The binder covers a largely helical surface of an AcrR family transcriptional regulator from Gordonia, where small alanine and glycine residues lie beside an acidic loop. The binder is a nanobody, and it meets this surface with its three variable loops (CDR1 to CDR3) and part of its framework.

Target sequence: MIATLHPRPESETVTRPGEPLEVLLNRAVRAAPTVEVPVGDAAVFDAAMRVITEHGVRAVTMDHVAAESGVSRATLFRRFESKDHLLQGALTYEVTRFLDEMGRALNDLPTVSERVTEALMTCLRMSSHPLFSDGSDESNRTGLLRAITIGDPSPLELGHAFVAGRIAAAQASGELPPGDSDLQADVLIRVVLGYTLVPQSTIDITDDETLRAIAVSALVPILYPRSQ

Starting nanobody: DVQLVESGGGSVQAGGSLRLSCAASGRTDSIKFMAWFRQAPGKEREFVVAIDWSTRIASYADSVKGRFTISVDNAKDTVYLQMNSLKPEDTAVYYCAAIARSSTSPEGLAYWGLGTQVTVSS

Predicted starting complex, target first:
């Protein structure tokens, strides 16, 4: 039933739905590199992400988050001021976790081969993220595509520069052989993104061993171009 | 060719701050990325941070994330590394590196500074 069947004053004639996933996610991707999540908020954000996945971002209510988190609705409003701020915080937190996992992969392993492989695994596993997996709402993947291509520079351009910079540094130090880091980054990103945006596959991309075979056998070799 | 000169190293107590500079000269229009590496006695050289010269996008090692900030001054062809909340394990020689590309070296060439010592005492 349409809740606003009666005419309203011009300043109040339009009821706008909550912000769509592409807007919230674009903002989250832009903010996450510089944001620190308060320790006390992580559990609420985890609950919010489960609720977002179950209901879809536009249908989430503060009552849903309260039930899932075990925190009263009044407390949630006091802590976050609005549903939109809470959902924005939750998505930003989720991106921060992805970046933290990437950071551990890129820095905490002894060999460059191990670091590259685990960084690729972090990216490839995004195809199994509850928001983007084959069973998820198709519009979420469209929202991701829009989220990473909007802006100047776009998050896609920012991600490319990040990956190319890490490849170039490894080439400078001798950990990787010489190569065109911009070209290498572009190809790697497009392949990884393809698995997230197009979940239909003849191979089981939900299987970690299969993803590791993709990373090791197909993607890592891009960083080791053949001599001649 | 690109020449790199680091400065700003020194000694500081734990919790203190230092700012390193790396001034680039020569064919600076060919620079694609700038980076900082460090090497502690008896350890292998390790990555600290890289920055894309044109987009200013930086990538930090986890051990320094949140404490170190890289920046670029285009007018001076200089990159800075602001190091806050320094720890004794940050003690090392810090090296600036530039990755430059040209039509004759499309895969790039790395140029290195001579390094500057940073000592963090407890």
């Amino acid at each position: 039933m349409i809740a606003t069947l009666h005419p309203r004053p011009e300043s109040e004639t339009v009821t706008r739905p909550g912000e769509p996933l592409e807007v919230l996610l674009n903002r989250a991707v832009r903010a996450a590199p510089t944001v620190e999540v308060p320790v006390g908020d992580a559990a609420v954000f985890d609950a919010a992400m489960r609720v977002i996945t179950e209901h879809g971002v536009r249908a989430v209510t503060m009552d849903h988050v309260a039930a899932e988190s075990g925190v009263s609705r009044a407390t949630l409003f006091r802590r976050f001021e609005s549903k939109d701020h809470l959902l924005q915080g939750a998505l930003t937190y989720e991106v921060t976790r992805f970046l933290d996992e990437m950071g551990r992969a890129l820095n905490d392993l002894p060999t460059v081969s191990e670091r590259v492989t685990e960084a690729l695994m972090t990216c490839l596993r995004m195809s199994s993220h509850p928001l983007f997996s084959d069973g998820s709402d198709e519009s979420n993947r469209t929202g991701l595509l829009r989220a990473i291509t909007i802006g100047d520079p776009s998050p896609l351009e920012l991600g490319h520069a990040f990956v190319a910079g890490r490849i170039a540094a490894a080439q400078a130090s001798g950990e990787l052989p010489p190569g065109d880091s911009d070209l290498q980054a572009d190809v790697l990103i497009r392949v990884v993104l393809g698995y997230t945006l197009v979940p239909q596959s003849t191979i089981d991309i939900t299987d970690d061993e299969t993803l590791r075979a993709i990373a090791v056998s197909a993607l890592v070799p891009i960083l080791y171009p053949r001599s001649q | 060719d690109v020449q790199l000169v680091e400065s700003g190293g020194g000694s500081v107590q734990a919790g203190g701050s230092l700012r390193l500079s790396c001034a680039a000269s020569g064919r600076t229009d060919s620079i694609k990325f700038m980076a900082w590496f460090r090497q502690a006695p008896g350890k292998e050289r390790e990555f600290v941070v890289a920055i894309d010269w044109s987009t200013r996008i930086a990538s930090y090692a986890d051990s320094v994330k949140g404490r170190f900030t890289i920046s670029v001054d285009n007018a001076k062809d200089t990159v800075y590394l602001q190091m806050n909340s320094l720890k004794p394990e940050d003690t090392a020689v810090y090296y600036c590196a530039a990755i430059a590309r040209s039509s004759t070296s499309p895969e790039g060439l790395a140029y290195w500074g001579l390094g500057t010592q940073v000592t963090v005492s407890s």

Numbering runs sequentially along each chain, without an antibody scheme. All structures and effects on binding are a model's predictions, presumably reasonable but not measured. Each mutant is built on the best design so far, called the baseline.

## Mutant 1: positions 59 and 101

What serine 59 to valine (CDR2) and arginine 101 to glutamate (CDR3) do to predicted binding is weaken it greatly. In the baseline, Ser59 rests against target Phe162 and Arg166, while Arg101 hydrogen-bonds to target Ser181 and forms a salt bridge with Asp182. The mutant cannot be placed reliably. Repulsion between Glu101 and that aspartate is plausible, though the valine may contribute.

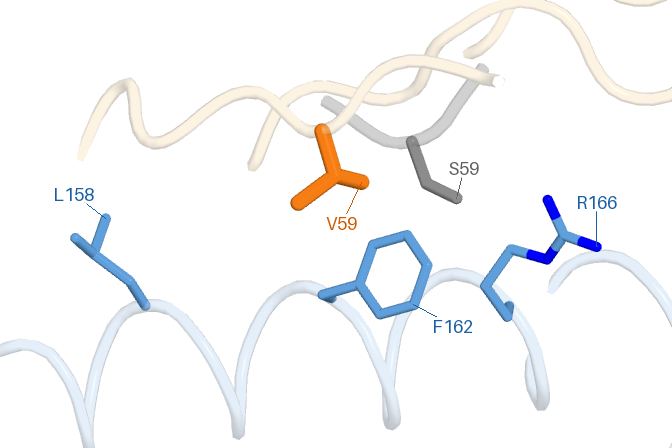
Serine 59 to valine near target Leu158, Phe162 and Arg166, with the old side chain gray, the new one orange and target residues blue. These views use one predicted model apiece and draw its polar contacts as dashes; the discussion ignores those that don't recur across predictions.

## Mutant 2: positions 58 and 107

With alanine 58 to valine (CDR2) and glutamate 107 to leucine (CDR3), the binder is predicted to grip far worse. Ala58 only grazes target Phe162, whereas Glu107 lies against the target loop at Pro178 and Gly179. No dependable complex emerges, so the contacts leave the loss unexplained.

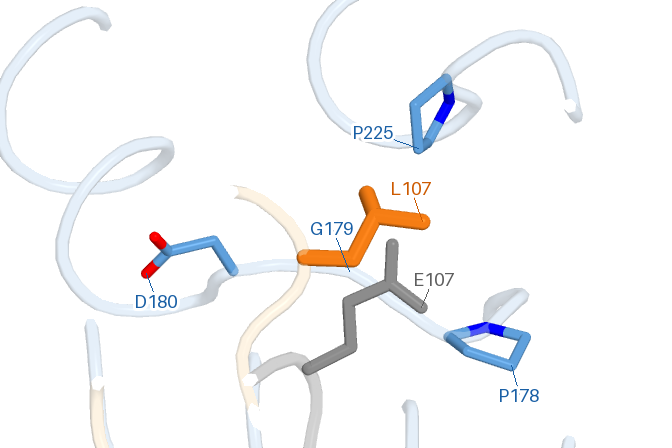
Glutamate 107 to leucine near target Pro178, Gly179 and Asp180.

## Mutant 3: positions 101, 106 and 108

The computed effect of arginine 101 to lysine, proline 106 to glycine and glycine 108 to asparagine, all in CDR3, is an improvement in binding. Lys101 gives up arginine's hydrogen bond to target Ser181 but pairs with Asp180 as well as Asp182. Positions 106 and 108 have no lasting contact beforehand. Now Gly106 brushes the target loop, and Asn108 hydrogen-bonds to target Gln171 and Ser181, adding a backbone-to-backbone bond with Gly179. This polar network probably explains the gain, and all three substitutions enter the baseline.

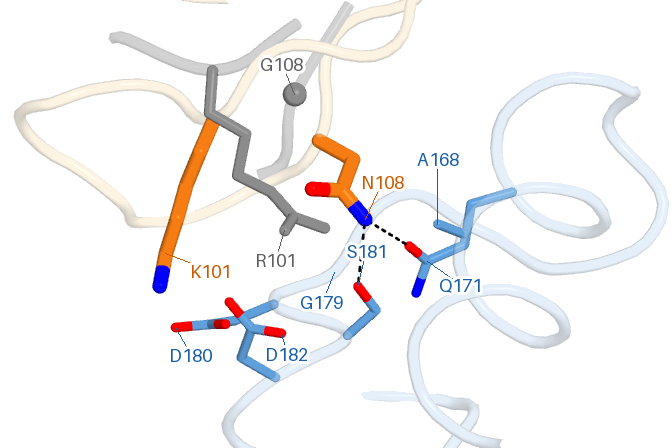
Arginine 101 to lysine and glycine 108 to asparagine near target Gln171 and Gly179 through Asp182.

## Mutant 4: positions 101, 106 and 108 again

Modeled here are lysine 101 to arginine, glycine 106 to proline and asparagine 108 to leucine, which appear to impair binding severely. The baseline's salt bridges and hydrogen bonds give way to an uncertain placement. Two substitutions simply restore starting residues, so suspicion falls on Leu108, whose greasy side chain cannot hydrogen-bond to target Gln171 or Ser181.

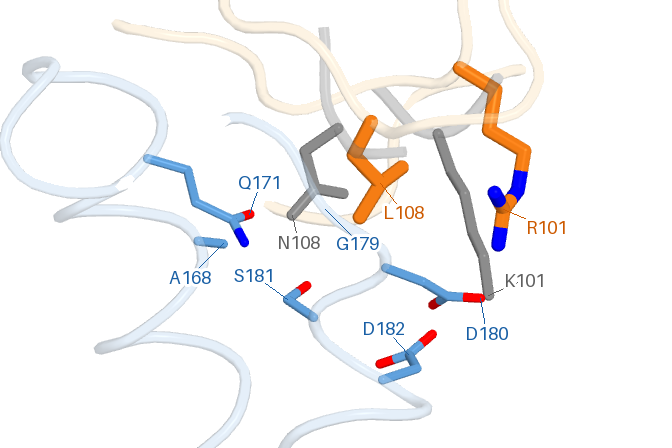
Asparagine 108 to leucine and lysine 101 to arginine near target Gln171, Asp180, Ser181 and Asp182.

## Mutant 5: positions 32, 33 and 107

Lysine 32 to arginine and phenylalanine 33 to tyrosine (both CDR1), with glutamate 107 to tyrosine, leave predicted binding about as it is. Arg32 keeps the salt bridge to target Asp182. Tyr33 still covers target Ala164, Gly165 and Ala168 and adds a hydrogen bond to Asp182, against which binder Lys101 now also rests. Tyr107 extends its position's loop contact to target Asp180. The extra contacts bring no clear benefit, and the baseline stands.

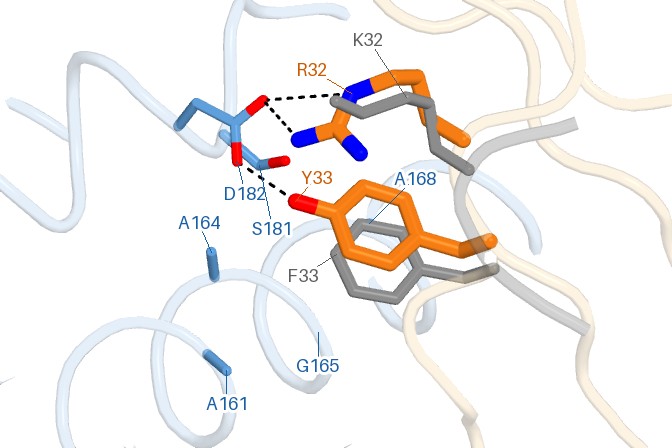
Phenylalanine 33 to tyrosine and lysine 32 to arginine near target Ala164, Gly165, Ala168 and Asp182.

## Mutant 6: positions 52, 99 and 107

With aspartate 52 to glutamine (CDR2), isoleucine 99 to phenylalanine (CDR3) and glutamate 107 to proline, the expected grip is far worse. In the baseline, Asp52 skims target Ala161, Ile99 fits against Ala168 and Ala172, and Glu107 meets the loop. The mutant has no trustworthy bound arrangement. Phenylalanine may crowd the helix, or proline may distort CDR3.

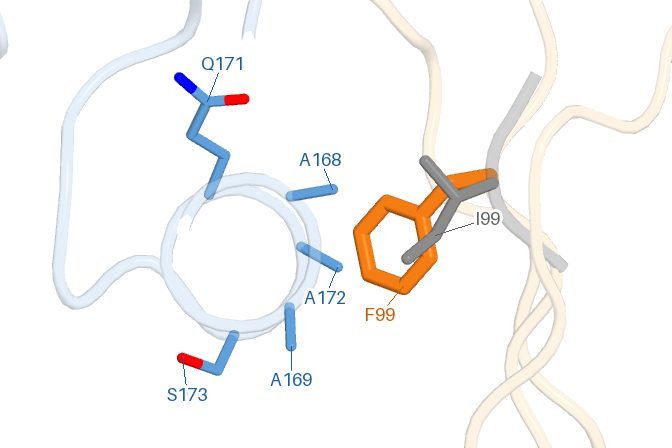
Isoleucine 99 to phenylalanine, laid onto the earlier design's pose, near target Ala168, Ala169 and Ala172.

## Mutant 7: positions 55 and 107

Judged against the baseline, threonine 55 to tyrosine (CDR2) with glutamate 107 to tyrosine improves predicted binding. Thr55 hardly reaches target Ala161, but Tyr55 lies against both it and Pro153. Tyr107 covers target Pro178, Gly179 and now Asp180, and removes a negative charge beside that aspartate. Broad rings plausibly suit both sites, although Tyr107 also occurs in the neutral fifth mutant and may not suffice alone. Both are carried forward.

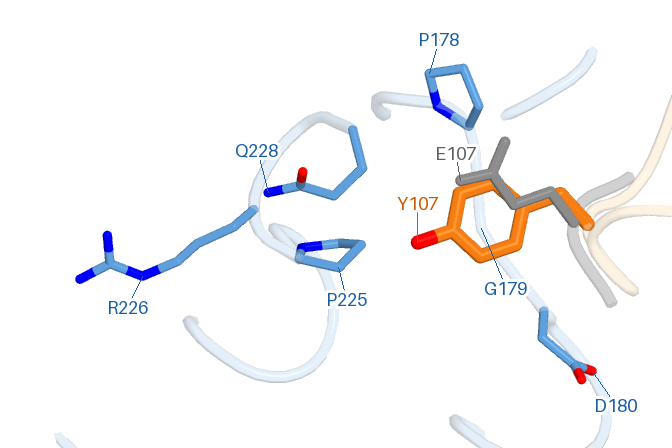
Glutamate 107 to tyrosine near target Pro178, Gly179, Asp180 and Pro225.

## Mutant 8: positions 33, 50 and 55

What is modeled here is phenylalanine 33 to serine, alanine 50 to arginine (CDR2) and tyrosine 55 to phenylalanine, and binding appears greatly impaired. Ser33 loses the ring's hold on the target helix. Ala50 lightly touches target Gly165 and Ala169, whereas Arg50 brings positive charge near target Arg166. Either could unsettle the interface. The binder adopts a different pose, so Phe55's new target partners, including Pro33, Leu99 and Phe162, say little about its fit at the original site.

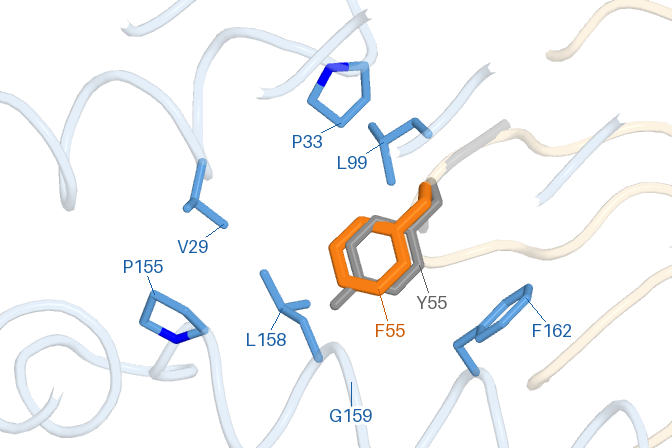
Tyrosine 55 to phenylalanine, with the old binder laid onto the new pose, near target Pro33, Leu99, Leu158 and Phe162.

## Mutant 9: positions 52 and 106

What aspartate 52 to glutamate and glycine 106 to aspartate do to computed binding is weaken it. Their own contacts hold: position 52 sits on target Ala161, and 106 grazes Asp180. Elsewhere, binder Tyr55 loses Ala161 and Lys101 loses both salt bridges. Added negative charge near the acidic loop may disturb CDR3, while the longer glutamate may nudge CDR2.

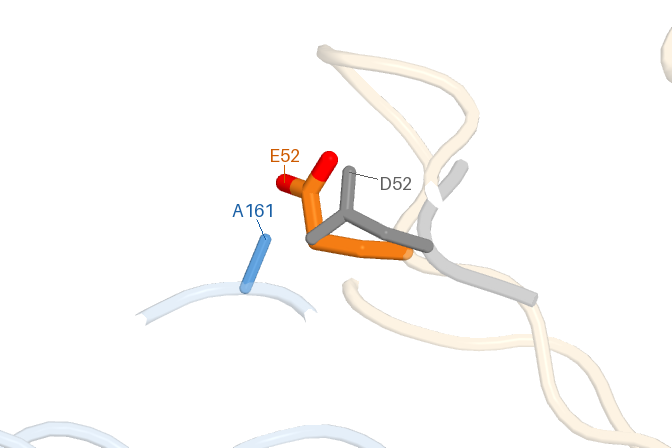
Aspartate 52 to glutamate beside target Ala161.

## Mutant 10: positions 57 and 59

With isoleucine 57 to leucine and serine 59 to leucine, both in CDR2, the modeled grip is worse. Leu57 keeps target Ala161 and Phe162 and adds Leu158. Leu59 keeps target Phe162 and Arg166 and adds Gly165, but forfeits the hydrogen bond that serine makes to Arg166 in this baseline. Together with the first mutant, this suggests that position 59 prefers a small polar residue, though neither isolates it.

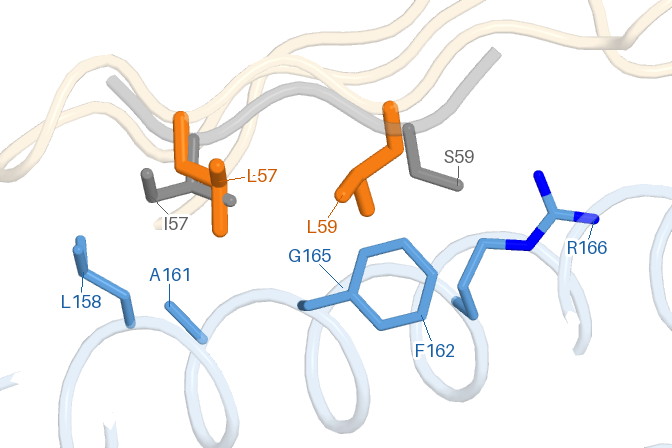
Serine 59 to leucine and isoleucine 57 to leucine near target Leu158, Phe162 and Arg166.

## Mutant 11: positions 99 and 107

The predicted effect of isoleucine 99 to glutamine and tyrosine 107 to arginine is a large reduction in binding. Ile99 offers target Ala168 and Ala172 a nonpolar partner, and Tyr107 lays a ring along the loop. Flexible polar replacements probably match these surfaces poorly, but the mutant yields no reliable structure to check.

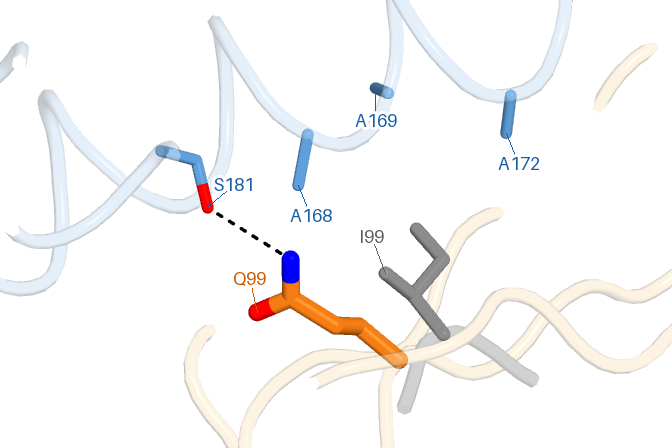
Isoleucine 99 to glutamine near target Ala168, Ala169 and Ala172.

## Mutant 12: positions 33, 55 and 99

This model combines phenylalanine 33 to tyrosine, tyrosine 55 to lysine and isoleucine 99 to leucine, which appear to impair binding. Tyr33 and Leu99 preserve their predecessors' helix contacts, Tyr33 hydrogen-bonds to target Asp182, and binder Tyr107 gains target Pro225. Lys55, however, lets go of target Pro153 and Ala161, making the lost ring the likeliest cause.

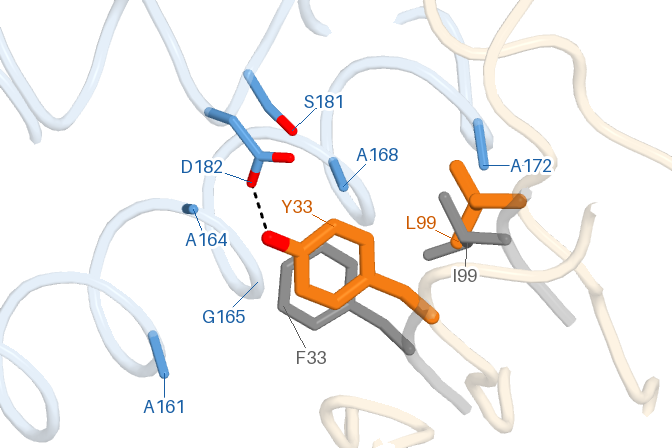
Phenylalanine 33 to tyrosine and isoleucine 99 to leucine near target Ala164, Ala168, Ala172 and Asp182.

## Mutant 13: positions 52 and 57

What aspartate 52 to histidine and isoleucine 57 to valine do to predicted binding is strengthen it. His52 stays on target Ala161, and Val57 adds Leu158 to the existing contacts with Ala161 and Phe162. Removing a charge beside this nonpolar patch may help, although the contacts do not settle the cause, and binder Lys101 even loses its bridge to target Asp182. Both substitutions join the baseline.

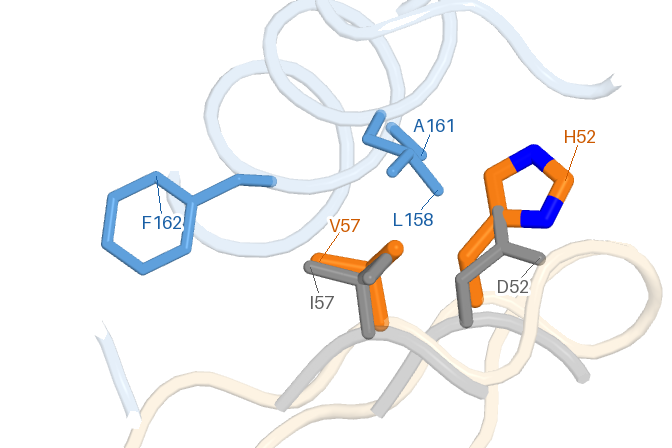
Isoleucine 57 to valine and aspartate 52 to histidine near target Leu158, Ala161 and Phe162.

## Mutant 14: positions 101 and 108

With lysine 101 to arginine and asparagine 108 to leucine, the binder is expected to grip far worse. Arg101 retains the salt bridge to target Asp180. Leu108 loses asparagine's hydrogen bonds and merely brushes target Ser181, while binder Tyr107 slips off Pro178 and Asp180. As in the fourth mutant, the inference is that Asn108 anchors this stretch of CDR3.

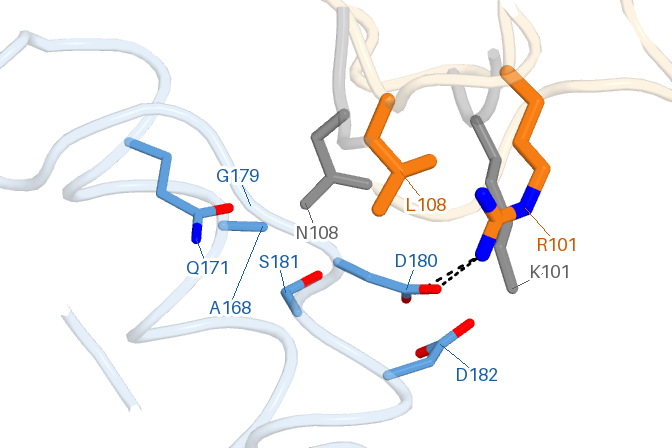
Asparagine 108 to leucine and lysine 101 to arginine near target Gln171, Gly179, Asp180 and Ser181.

## What this target wants

The best design is mutant 13, predicted to bind far better than the start. It carries His52, Tyr55, Val57, Lys101, Gly106, Tyr107 and Asn108.

Final sequence: DVQLVESGGGSVQAGGSLRLSCAASGRTDSIKFMAWFRQAPGKEREFVVAIHWSYRVASYADSVKGRFTISVDNAKDTVYLQMNSLKPEDTAVYYCAAIAKSSTSGYNLAYWGLGTQVTVSS

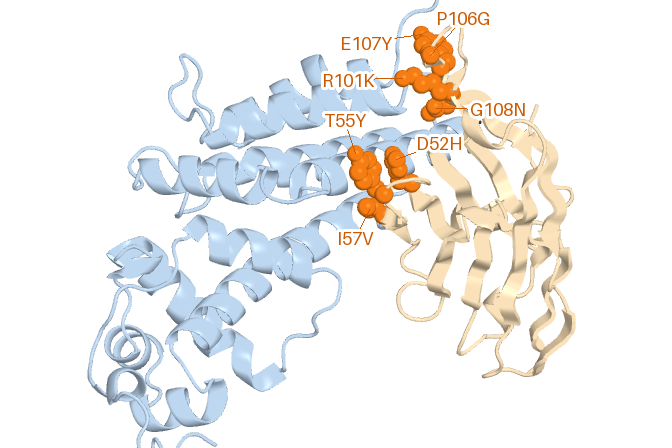
The final complex, with the target pale blue, the binder pale orange and side chains that differ from the start as orange spheres.

Along the target helix, the predictions favor nonpolar cover for its small residues: a ring at binder position 33 and an aliphatic side chain at 99, supported by the unvaried Phe37, Phe47, Ala110 and Trp112. In CDR2 they favor tyrosine at 55, histidine at 52 together with valine at 57, and a small hydrogen-bonding residue at 59 facing target Arg166.

At the acidic loop, they favor a binder with lysine at 101, tyrosine at 107 and asparagine at 108, accompanied by glycine at 106.

They disfavor acidic residues at binder positions 101 and 106, leucine at 108, larger nonpolar residues at 59, aromatic or polar residues at 99, arginine at 50, and loss of the rings at 33 or 55. Because every mutant combines substitutions, each of these preferences remains an inference.